Target: transcription antitermination protein NusB, from Deinococcus.

Target sequence: MSDQTRRQKNQPTGSRRNSREFAFRVIFEAEQGKQDMQDTFSRVLAASRQGDSEVYPELTPEAEQFAEDLALTFDRNKDGVDQALKMSITGWTFSQMPQTDVNVLRIAATEMIFFRTDPPVVIESAIRMARRFGSDESGRFVNSVLDKLAKGLQDGSVPRPVQTRDVEHSEGEEQ

Starting binder sequence: MVTKKVAKEMIEWVENHDPTDDEVYSKIDKVAEENGFTAREYVELYLAVMPEYNELKRRRRAQ

Folding the sequences together gives this model.
């Protein structure tokens, strides 16, 4: 007898998980089509709201915002994110990796670097995406890279990328 | 719609031919090219096929 019905009923707070997959899909499409990230996000969101694909689940407003924040933060900080990832990869070059592994790593690294999400949470979500959409080795590989990134960020051997704009105060409240 | 039909046909092909990873990647690329898929349609095909292929591999290994 199958237990699969119980697993379907026991979904956790799926809005963040769905947001990461949504952002991953947006990045994948934008890179595949050499398209603007914000334009791609808007098109994918519109398709999701039409509700005709299991591939694009409907998101709550909070999940939509988190997905947008992930995709656009990566887009604005792509060079820094990619550099941090390259410092955390052993024995392989970035260009030798499947595009899905690269994009999973990019979303996860963006969240780890710029959002305050606990690394084990980010890593678990990334491994699930990598195993689902990648190859047999993708889960192990993604785990290894992100574990090294998390440790490197903690001990300072991987410098945190600095955002290129200081928008803290734009109205002269500075000292 | 066209992406959904094509994905179903690819999943049947996967079930019937027991392909390698590289064969699946190559088939996705070839099918997308033959149908003139946009980037969105390519990504939709990829993301529809790969989870089913990976699930089949896991089931066959688990026995």
């Amino acid at each position: 007898m199958s237990d699969q019905t119980r697993r379907q009923k026991n979904q956790p707070t799926g809005s963040r998980r769905n947001s990461r997959e949504f952002a991953f899909r947006v990045i994948f499409e934008a890179e595949q089509g050499k398209q603007d990230m914000q334009d791609t996000f808007s098109r994918v969101l519109a398709a999701s709201r039409q509700g005709d694909s299991e591939v694009y689940p409907e998101l709550t407003p909070e999940a939509e915002q988190f997905a947008e924040d992930l995709a656009l933060t990566f887009d604005r900080n792509k060079d820094g994110v990619d550099q941090a990832l390259k410092m955390s990869i052993t024995g392989w070059t970035f260009s030798q990796m499947p595009q899905t592994d690269v994009n999973v790593l990019r979303i996860a690294a963006t969240e780890m670097i710029f959002f305050r999400t606990d690394p084990p949470v980010v890593i678990e979500s990334a491994i699930r995406m990598a195993r689902r959409f990648g190859s047999d080795e993708s889960g192990r590989f993604v785990n290894s890279v992100l574990d090294k990134l998390a440790k490197g960020l903690q001990d300072g051997s991987v410098p945190r990328p600095v955002q290129t704009r200081d928008v803290e105060h734009s109205e002269g409240e500075e000292q | 719609m066209v992406t959904k039909k094509v994905a179903k046909e690819m999943i049947e092909w996967v079930e019937n031919h027991d392909p390698t990873d590289d064969e699946v990647y190559s088939k996705i690329d070839k099918v997308a090219e033959e149908n003139g898929f946009t980037a969105r349609e390519y990504v939709e095909l990829y993301l529809a096929v790969m989870p089913e292929y990976n699930e089949l591999k896991r089931r066959r290994r688990a026995q």

Every structure and every binding outcome described here is a computed prediction; none has been measured.

## Candidate 1: R40H and A48V

Two edits on the binder's helix 3, R40H and A48V, are made to the starting design. The pair is expected to be a stronger binder, and both edits are carried forward. R40 lies against the target's E29; H40 keeps that contact and adds a hydrogen bond to E29. A48 has no lasting contact with the target, whereas V48 rests against the target's V55. The larger nonpolar side chain probably suits V55, but the edits arrive together, so neither can claim the gain.

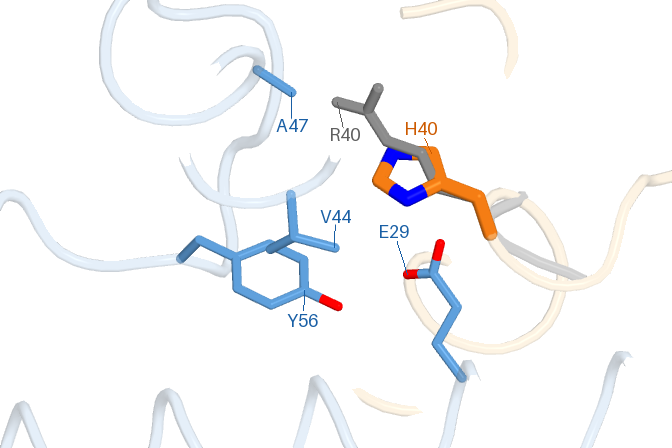
Close-up of R40H, with the old side chain gray, the new one orange and the target's E29, V44, A47 and Y56 blue. Dashes in these pictures mark polar contacts in a single prediction; the text goes by what most predictions agree on, which may be fewer bonds.

## Candidate 2: Y42Q

A single edit on helix 3, Y42Q, replaces an aromatic side chain with a polar one. It is expected to be a weaker binder, so the parent keeps Y42. In the parent, Y42 lies against the target's Q32. Q42 stays there and even gains a hydrogen bond to Q32, while elsewhere Y46 loses its contact with T100 and Y25 picks up one with P98. The likely cost is the aromatic ring, which the new hydrogen bond does not seem to repay.

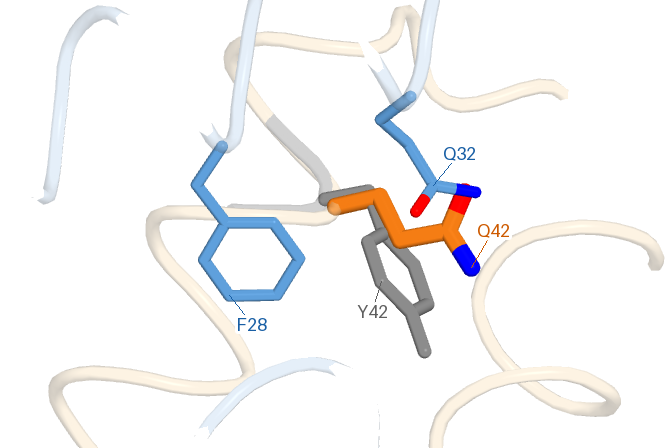
Close-up of Y42Q beside the target's F28 and Q32.

## Candidate 3: M1T, D21E and Y46A

This candidate combines M1T in the binder's leading loop, D21E on helix 2 and Y46A on helix 3. Together they are expected to make a weaker binder, and none is kept. Residue 1 has no lasting contact before or after. D21 only grazes the target's S135, and E21 forms a hydrogen bond with it. Y46 covers the target's F28 and T100, but A46 reaches neither, and K57 loses its salt bridge with D136. Alanine is probably too small to replace the tyrosine, though the edits are not separated here.

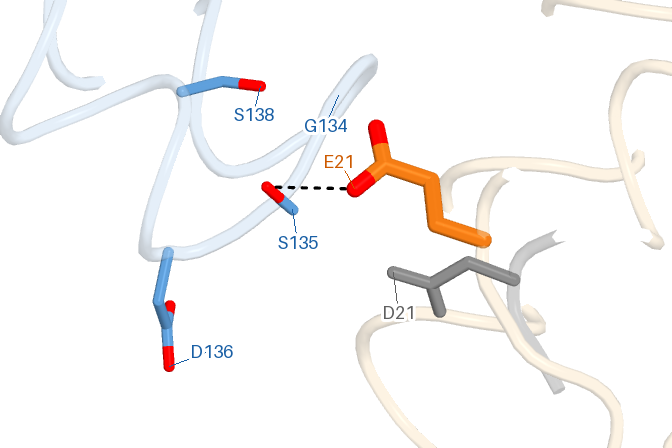
Close-up of D21E near the target's G134, S135, D136 and S138.

## Candidate 4: P51A

One edit on helix 3, P51A, trims a side chain that faces the target's R132 and F133. The result is expected to be a stronger binder, and A51 joins the parent. A51 gives up R132 but stays against F133, while the neighboring N54 now also contacts R132. The smaller side chain may let its surroundings fit the target better, an inference consistent with N54's new contact.

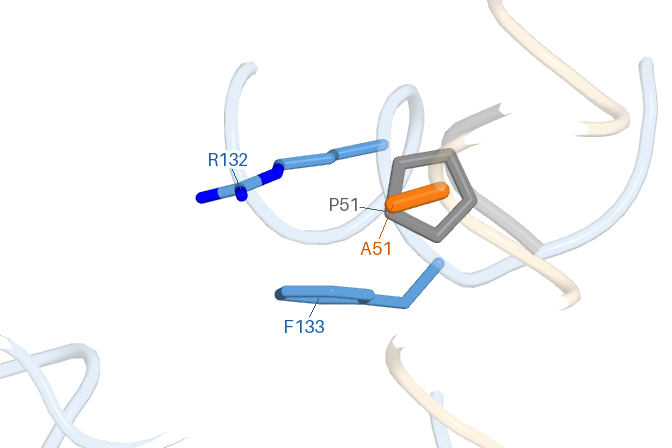
Close-up of P51A beside the target's R132 and F133.

## Candidate 5: V2T, A7K and Y25V

V2T in the leading loop, A7K on helix 1 and Y25V on helix 2 are tried together. The combination is expected to be a stronger binder, and all three edits are carried forward. Neither residue 2 nor residue 7 has a lasting contact with the target in either version. Y25 merely grazes the target's G134 and S135, and V25 has no steady contact at all. D21 also ends up near the target's E137, a pairing of like charges that should not help. The contacts therefore leave the gain unexplained.

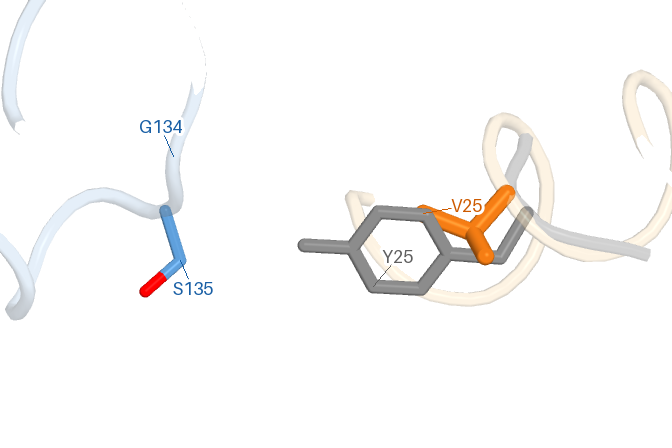
Close-up of Y25V near the target's G134 and S135.

## Candidate 6: K7I and D21S

K7I on helix 1 is paired with D21S on helix 2. The candidate is expected to bind about as well as the parent, which stays unchanged. Residue 7 remains clear of the target. D21 sits against S135 with the like-charged D136 and E137 close by; S21 keeps the S135 contact without the charge. H40 also gains hydrogen bonds to the target's R25, one of them from its backbone. Removing the charge clash looks sensible, yet no overall benefit is predicted.

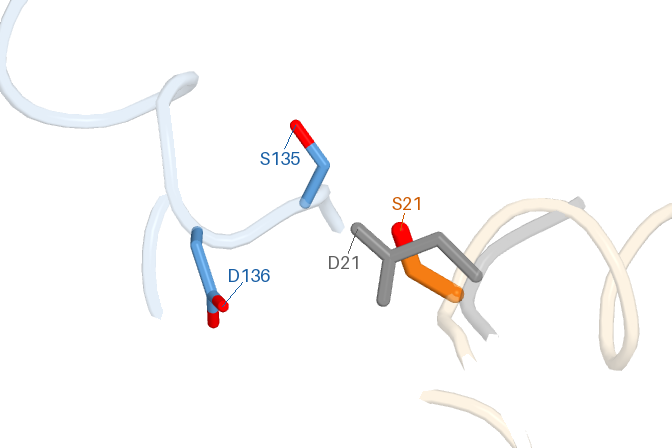
Close-up of D21S beside the target's S135 and D136.

## Candidate 7: K7E, A39K and A51I

K7E on helix 1 is combined with A39K and A51I on helix 3. This is expected to be a far weaker binder, and the parent stands. Residue 7 again touches nothing steadily. A39 rests on the target's Q32, and K39 extends to G33 as well; I51 keeps F133 and adds R132. Despite these additions, Y42 loses its contact with F28. Larger side chains at 39 and 51 may crowd the interface, but the combination cannot show which edit does the damage.

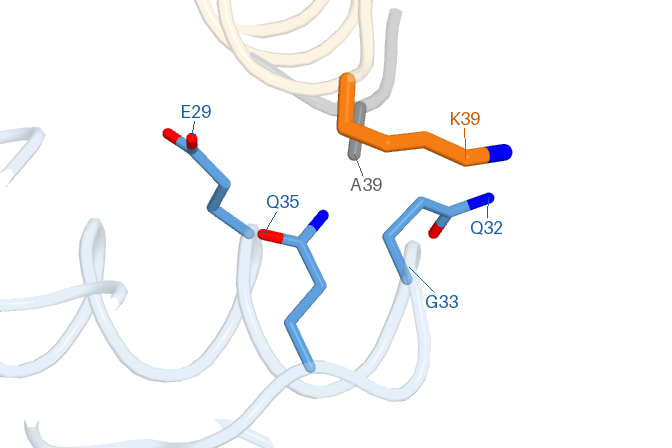
Close-up of A39K near the target's E29, Q32, G33 and Q35.

## Candidate 8: E44D

E44D, on helix 3, shortens an acidic side chain that pairs with the target's R25. No real change in binding is expected, so E44 remains in the parent. D44 keeps both the salt bridge and the close contact with R25, and adds a hydrogen bond to S53. The preserved negative charge probably explains why the swap is tolerated; the extra hydrogen bond brings no predicted gain.

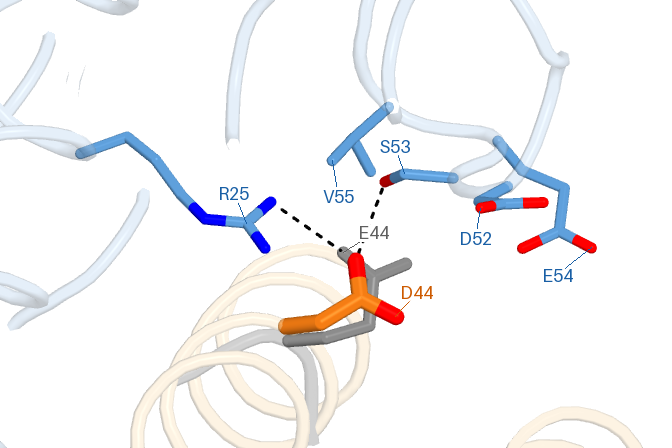
Close-up of E44D near the target's R25, D52, S53, E54 and V55.

## Candidate 9: A39G and L47F

Two helix 3 edits, A39G and L47F, are made together. The pair is expected to be a far weaker binder, and neither edit is kept. A39 rests on the target's Q32, while G39 only skims E29 and Q32. L47 sits among F24, R25, F28 and F133; F47 retains all of these and reaches V55 and T100 too. More contact clearly does not mean better predicted binding here. The bulkier ring may fit poorly, but the loss at 39 could also contribute.

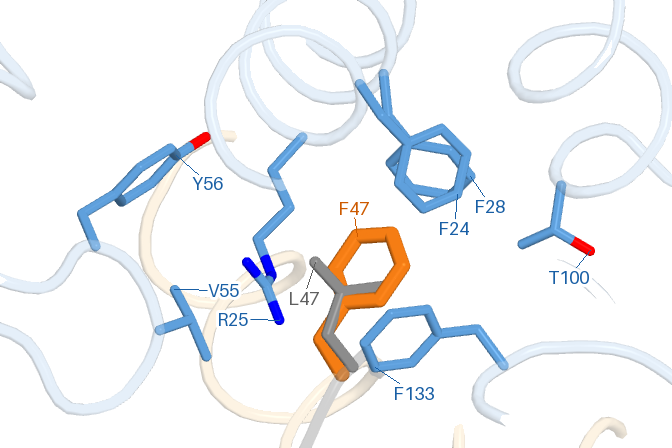
Close-up of L47F among the target's F24, R25, F28, V55, Y56, T100 and F133.

## Candidate 10: D21N, E44D and V48A

D21N on helix 2 joins E44D and V48A on helix 3. Predicted binding is essentially level with the parent, which is retained. N21 still lies against S135, sheds the like-charge proximity to D136 and E137, and hydrogen-bonds to the backbone of G134. D44 keeps the salt bridge with R25 but not the close packing. V48 has only a faint contact with V55 in this parent, and A48 has none, which may be why returning to alanine shows no clear cost.

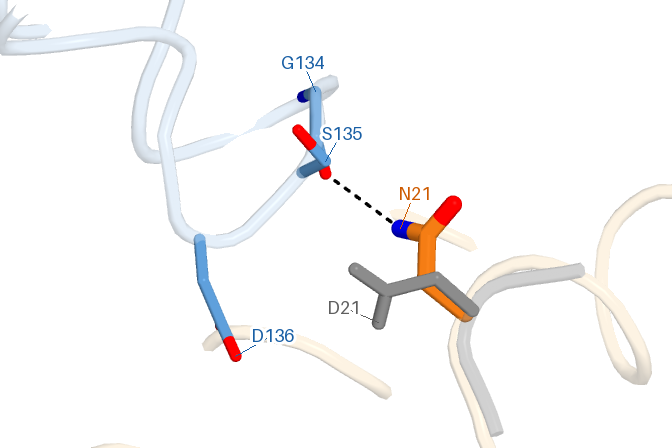
Close-up of D21N near the target's G134, S135 and D136.

## Candidate 11: H40Y, N54D and R58E

Three helix 3 edits, H40Y, N54D and R58E, are combined. The candidate is expected to be a far weaker binder, and the parent is unchanged. In the parent, H40 hydrogen-bonds to E29, N54 hydrogen-bonds to the backbone of R131, R132 and G134, and R58 only grazes R131. The prediction no longer settles on a trustworthy placement for the binder, so the new contacts cannot be read. A charged side chain may suit N54's site poorly, but nothing here isolates that edit.

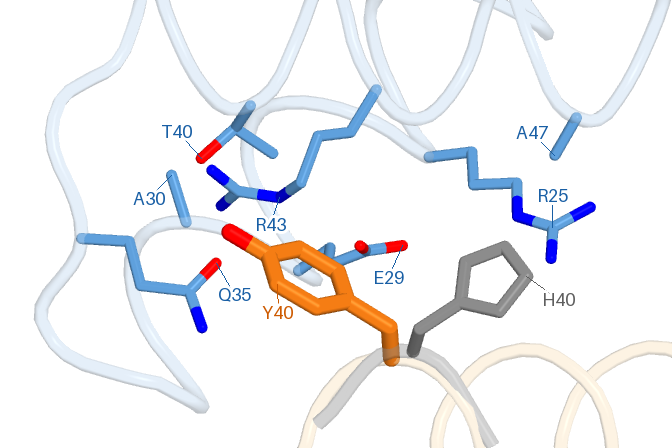
Close-up of H40Y, laid onto the parent's pose, near the target's R25, E29, A30, Q35, T40, R43 and A47.

## Candidate 12: H40K, V43N and Y46W

H40K, V43N and Y46W all fall on helix 3. Together they are expected to give a far weaker binder, and the parent carries on as before. H40 contacts the target's E29, V43 lies against F28 and E29, and Y46 covers F28 and T100. With the edits in place, the model offers no reliable docked arrangement to compare. Polar asparagine is a doubtful partner for F28, which may be part of the problem, though the other edits share the blame.

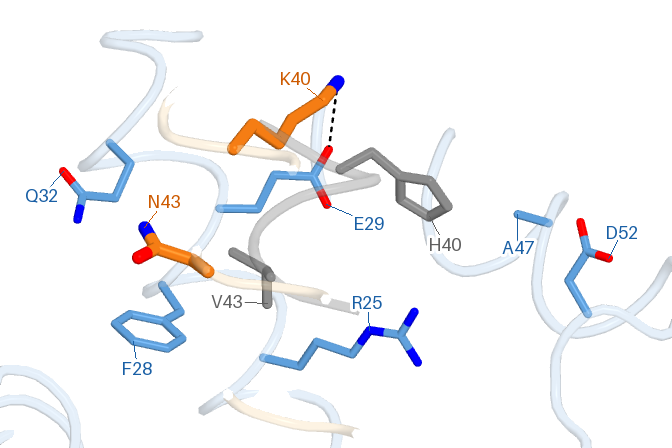
Close-up of V43N and H40K near the target's R25, F28, E29, Q32, A47 and D52.

## Candidate 13: K57R

K57R, on helix 3, exchanges one positively charged side chain for another. It is expected to be neither a stronger nor a weaker binder, and K57 stays. K57 forms a salt bridge with the target's D136; R57 keeps it and lies more closely against the same residue. D21 also moves out of range of the like-charged D136 and E137. Retaining the positive charge is probably what matters.

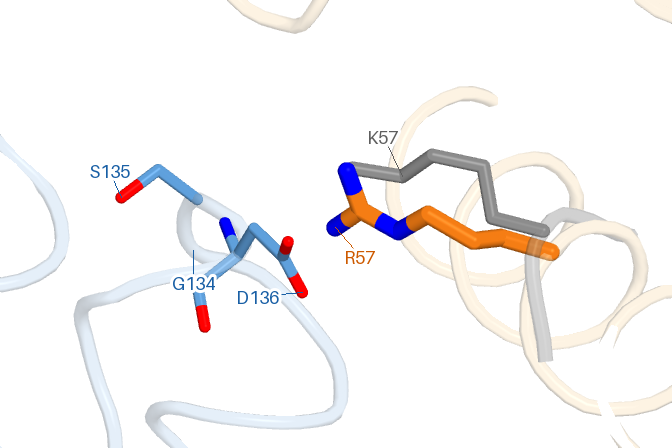
Close-up of K57R near the target's G134, S135 and D136.

## Candidate 14: Y46R

A lone helix 3 edit, Y46R, swaps an aromatic side chain for a long, charged one. The predicted binding barely moves, and the parent keeps Y46. Y46 lies against F28 and T100; R46 holds on to F28 but leaves T100. Around it, H40 gains a hydrogen bond to R25, V43 touches R25, and D21 is no longer close to E137. Arginine is probably long enough to cover F28, so an aromatic ring does not appear essential here.

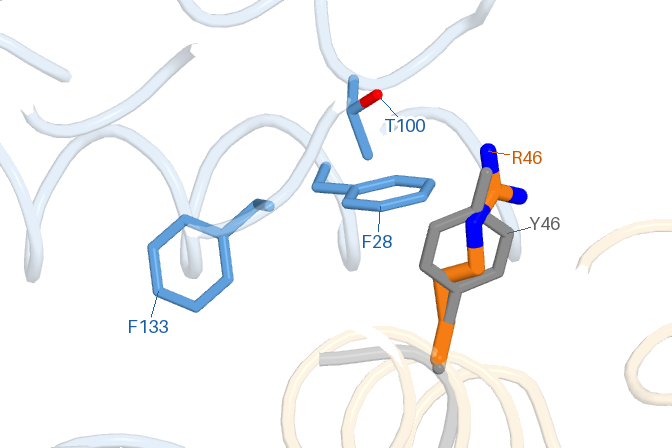
Close-up of Y46R near the target's F28, T100 and F133.

## Candidate 15: Y42L, Y46T and N54D

Y42L, Y46T and N54D are introduced together on helix 3. This is expected to be a far weaker binder, so none of the edits is adopted. The parent's Y42 contacts F28 and Q32, Y46 covers F28 and T100, and N54 holds the backbone of R131, R132 and G134. No dependable binding arrangement emerges for the edited design. Losing both aromatic rings may hurt, as may the new charge at 54, but their effects cannot be separated.

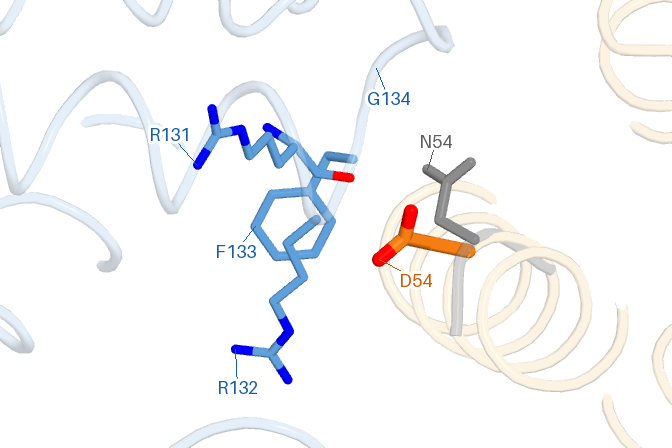
Close-up of N54D, laid onto the parent's pose, near the target's R131, R132, F133 and G134.

## Candidate 16: R58I

R58I, on helix 3, replaces a charged side chain with a nonpolar one. Binding is expected to be about the same, and R58 is retained. R58 only grazes the target's R131, and I58 has no steady contact, while L47 gains one with V55. So little is lost at 58 that the flat outcome is unsurprising.

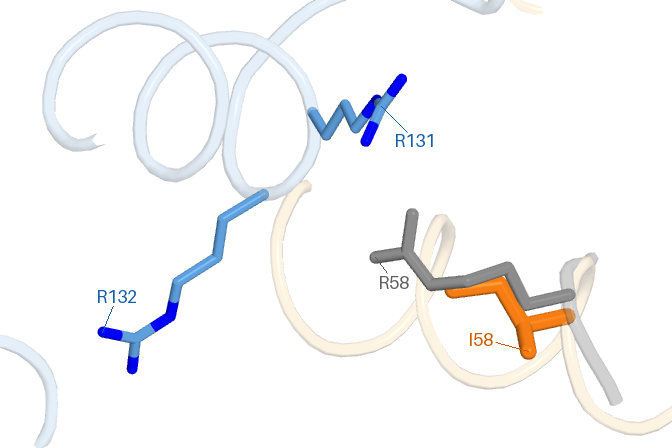
Close-up of R58I near the target's R131 and R132.

## The overall best

The best design is the parent established by candidate 5. It carries R40H, A48V, P51A, V2T, A7K and Y25V, and is expected to be a far stronger binder than the starting design.

Final binder sequence: MTTKKVKKEMIEWVENHDPTDDEVVSKIDKVAEENGFTAHEYVELYLVVMAEYNELKRRRRAQ

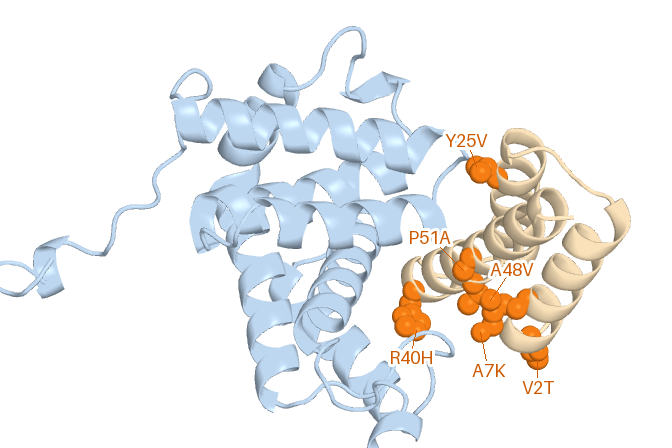
The whole final complex, with the target pale blue, the binder pale orange and the side chains that differ from the start shown as orange spheres.

## What this target wants from a binder

The predictions favor a binder whose helix 3 carries most of the interface. Its nonpolar core, V43, L47, M50 and A51, faces the target's F24, F28 and F133. Keep nonpolar side chains there, and a small one at 51: P51A helps on its own, whereas A51I appears only in a much weaker combination. L47F and V43N also fail in company, so they are cautions rather than proven faults. M50 is untested.

At 42, an aromatic side chain is the safer choice, since Y42Q alone weakens the prediction. Position 46 is more forgiving: arginine matches tyrosine, but a side chain too short to reach F28 is a risk. At 39, alanine is the best supported, because lysine and glycine both occur in much weaker combinations.

Around this core, match charge and polarity. Position 44 wants a negative charge for R25, and 57 a positive one for D136. Histidine at 40 suits E29, though its benefit was never separated from A48V. Keep N54 for its hydrogen bonds to the target's backbone; both candidates with N54D fail badly, but always alongside other edits. At 21, a neutral polar side chain avoids the acidic D136 and E137, without any predicted gain so far.

Positions 2, 7, 25 and 58 make little or no steady contact, so contacts are a poor guide there. Above all, avoid adding bulk simply to touch more of the target: several candidates gain contacts and are still predicted to bind no better, or much worse.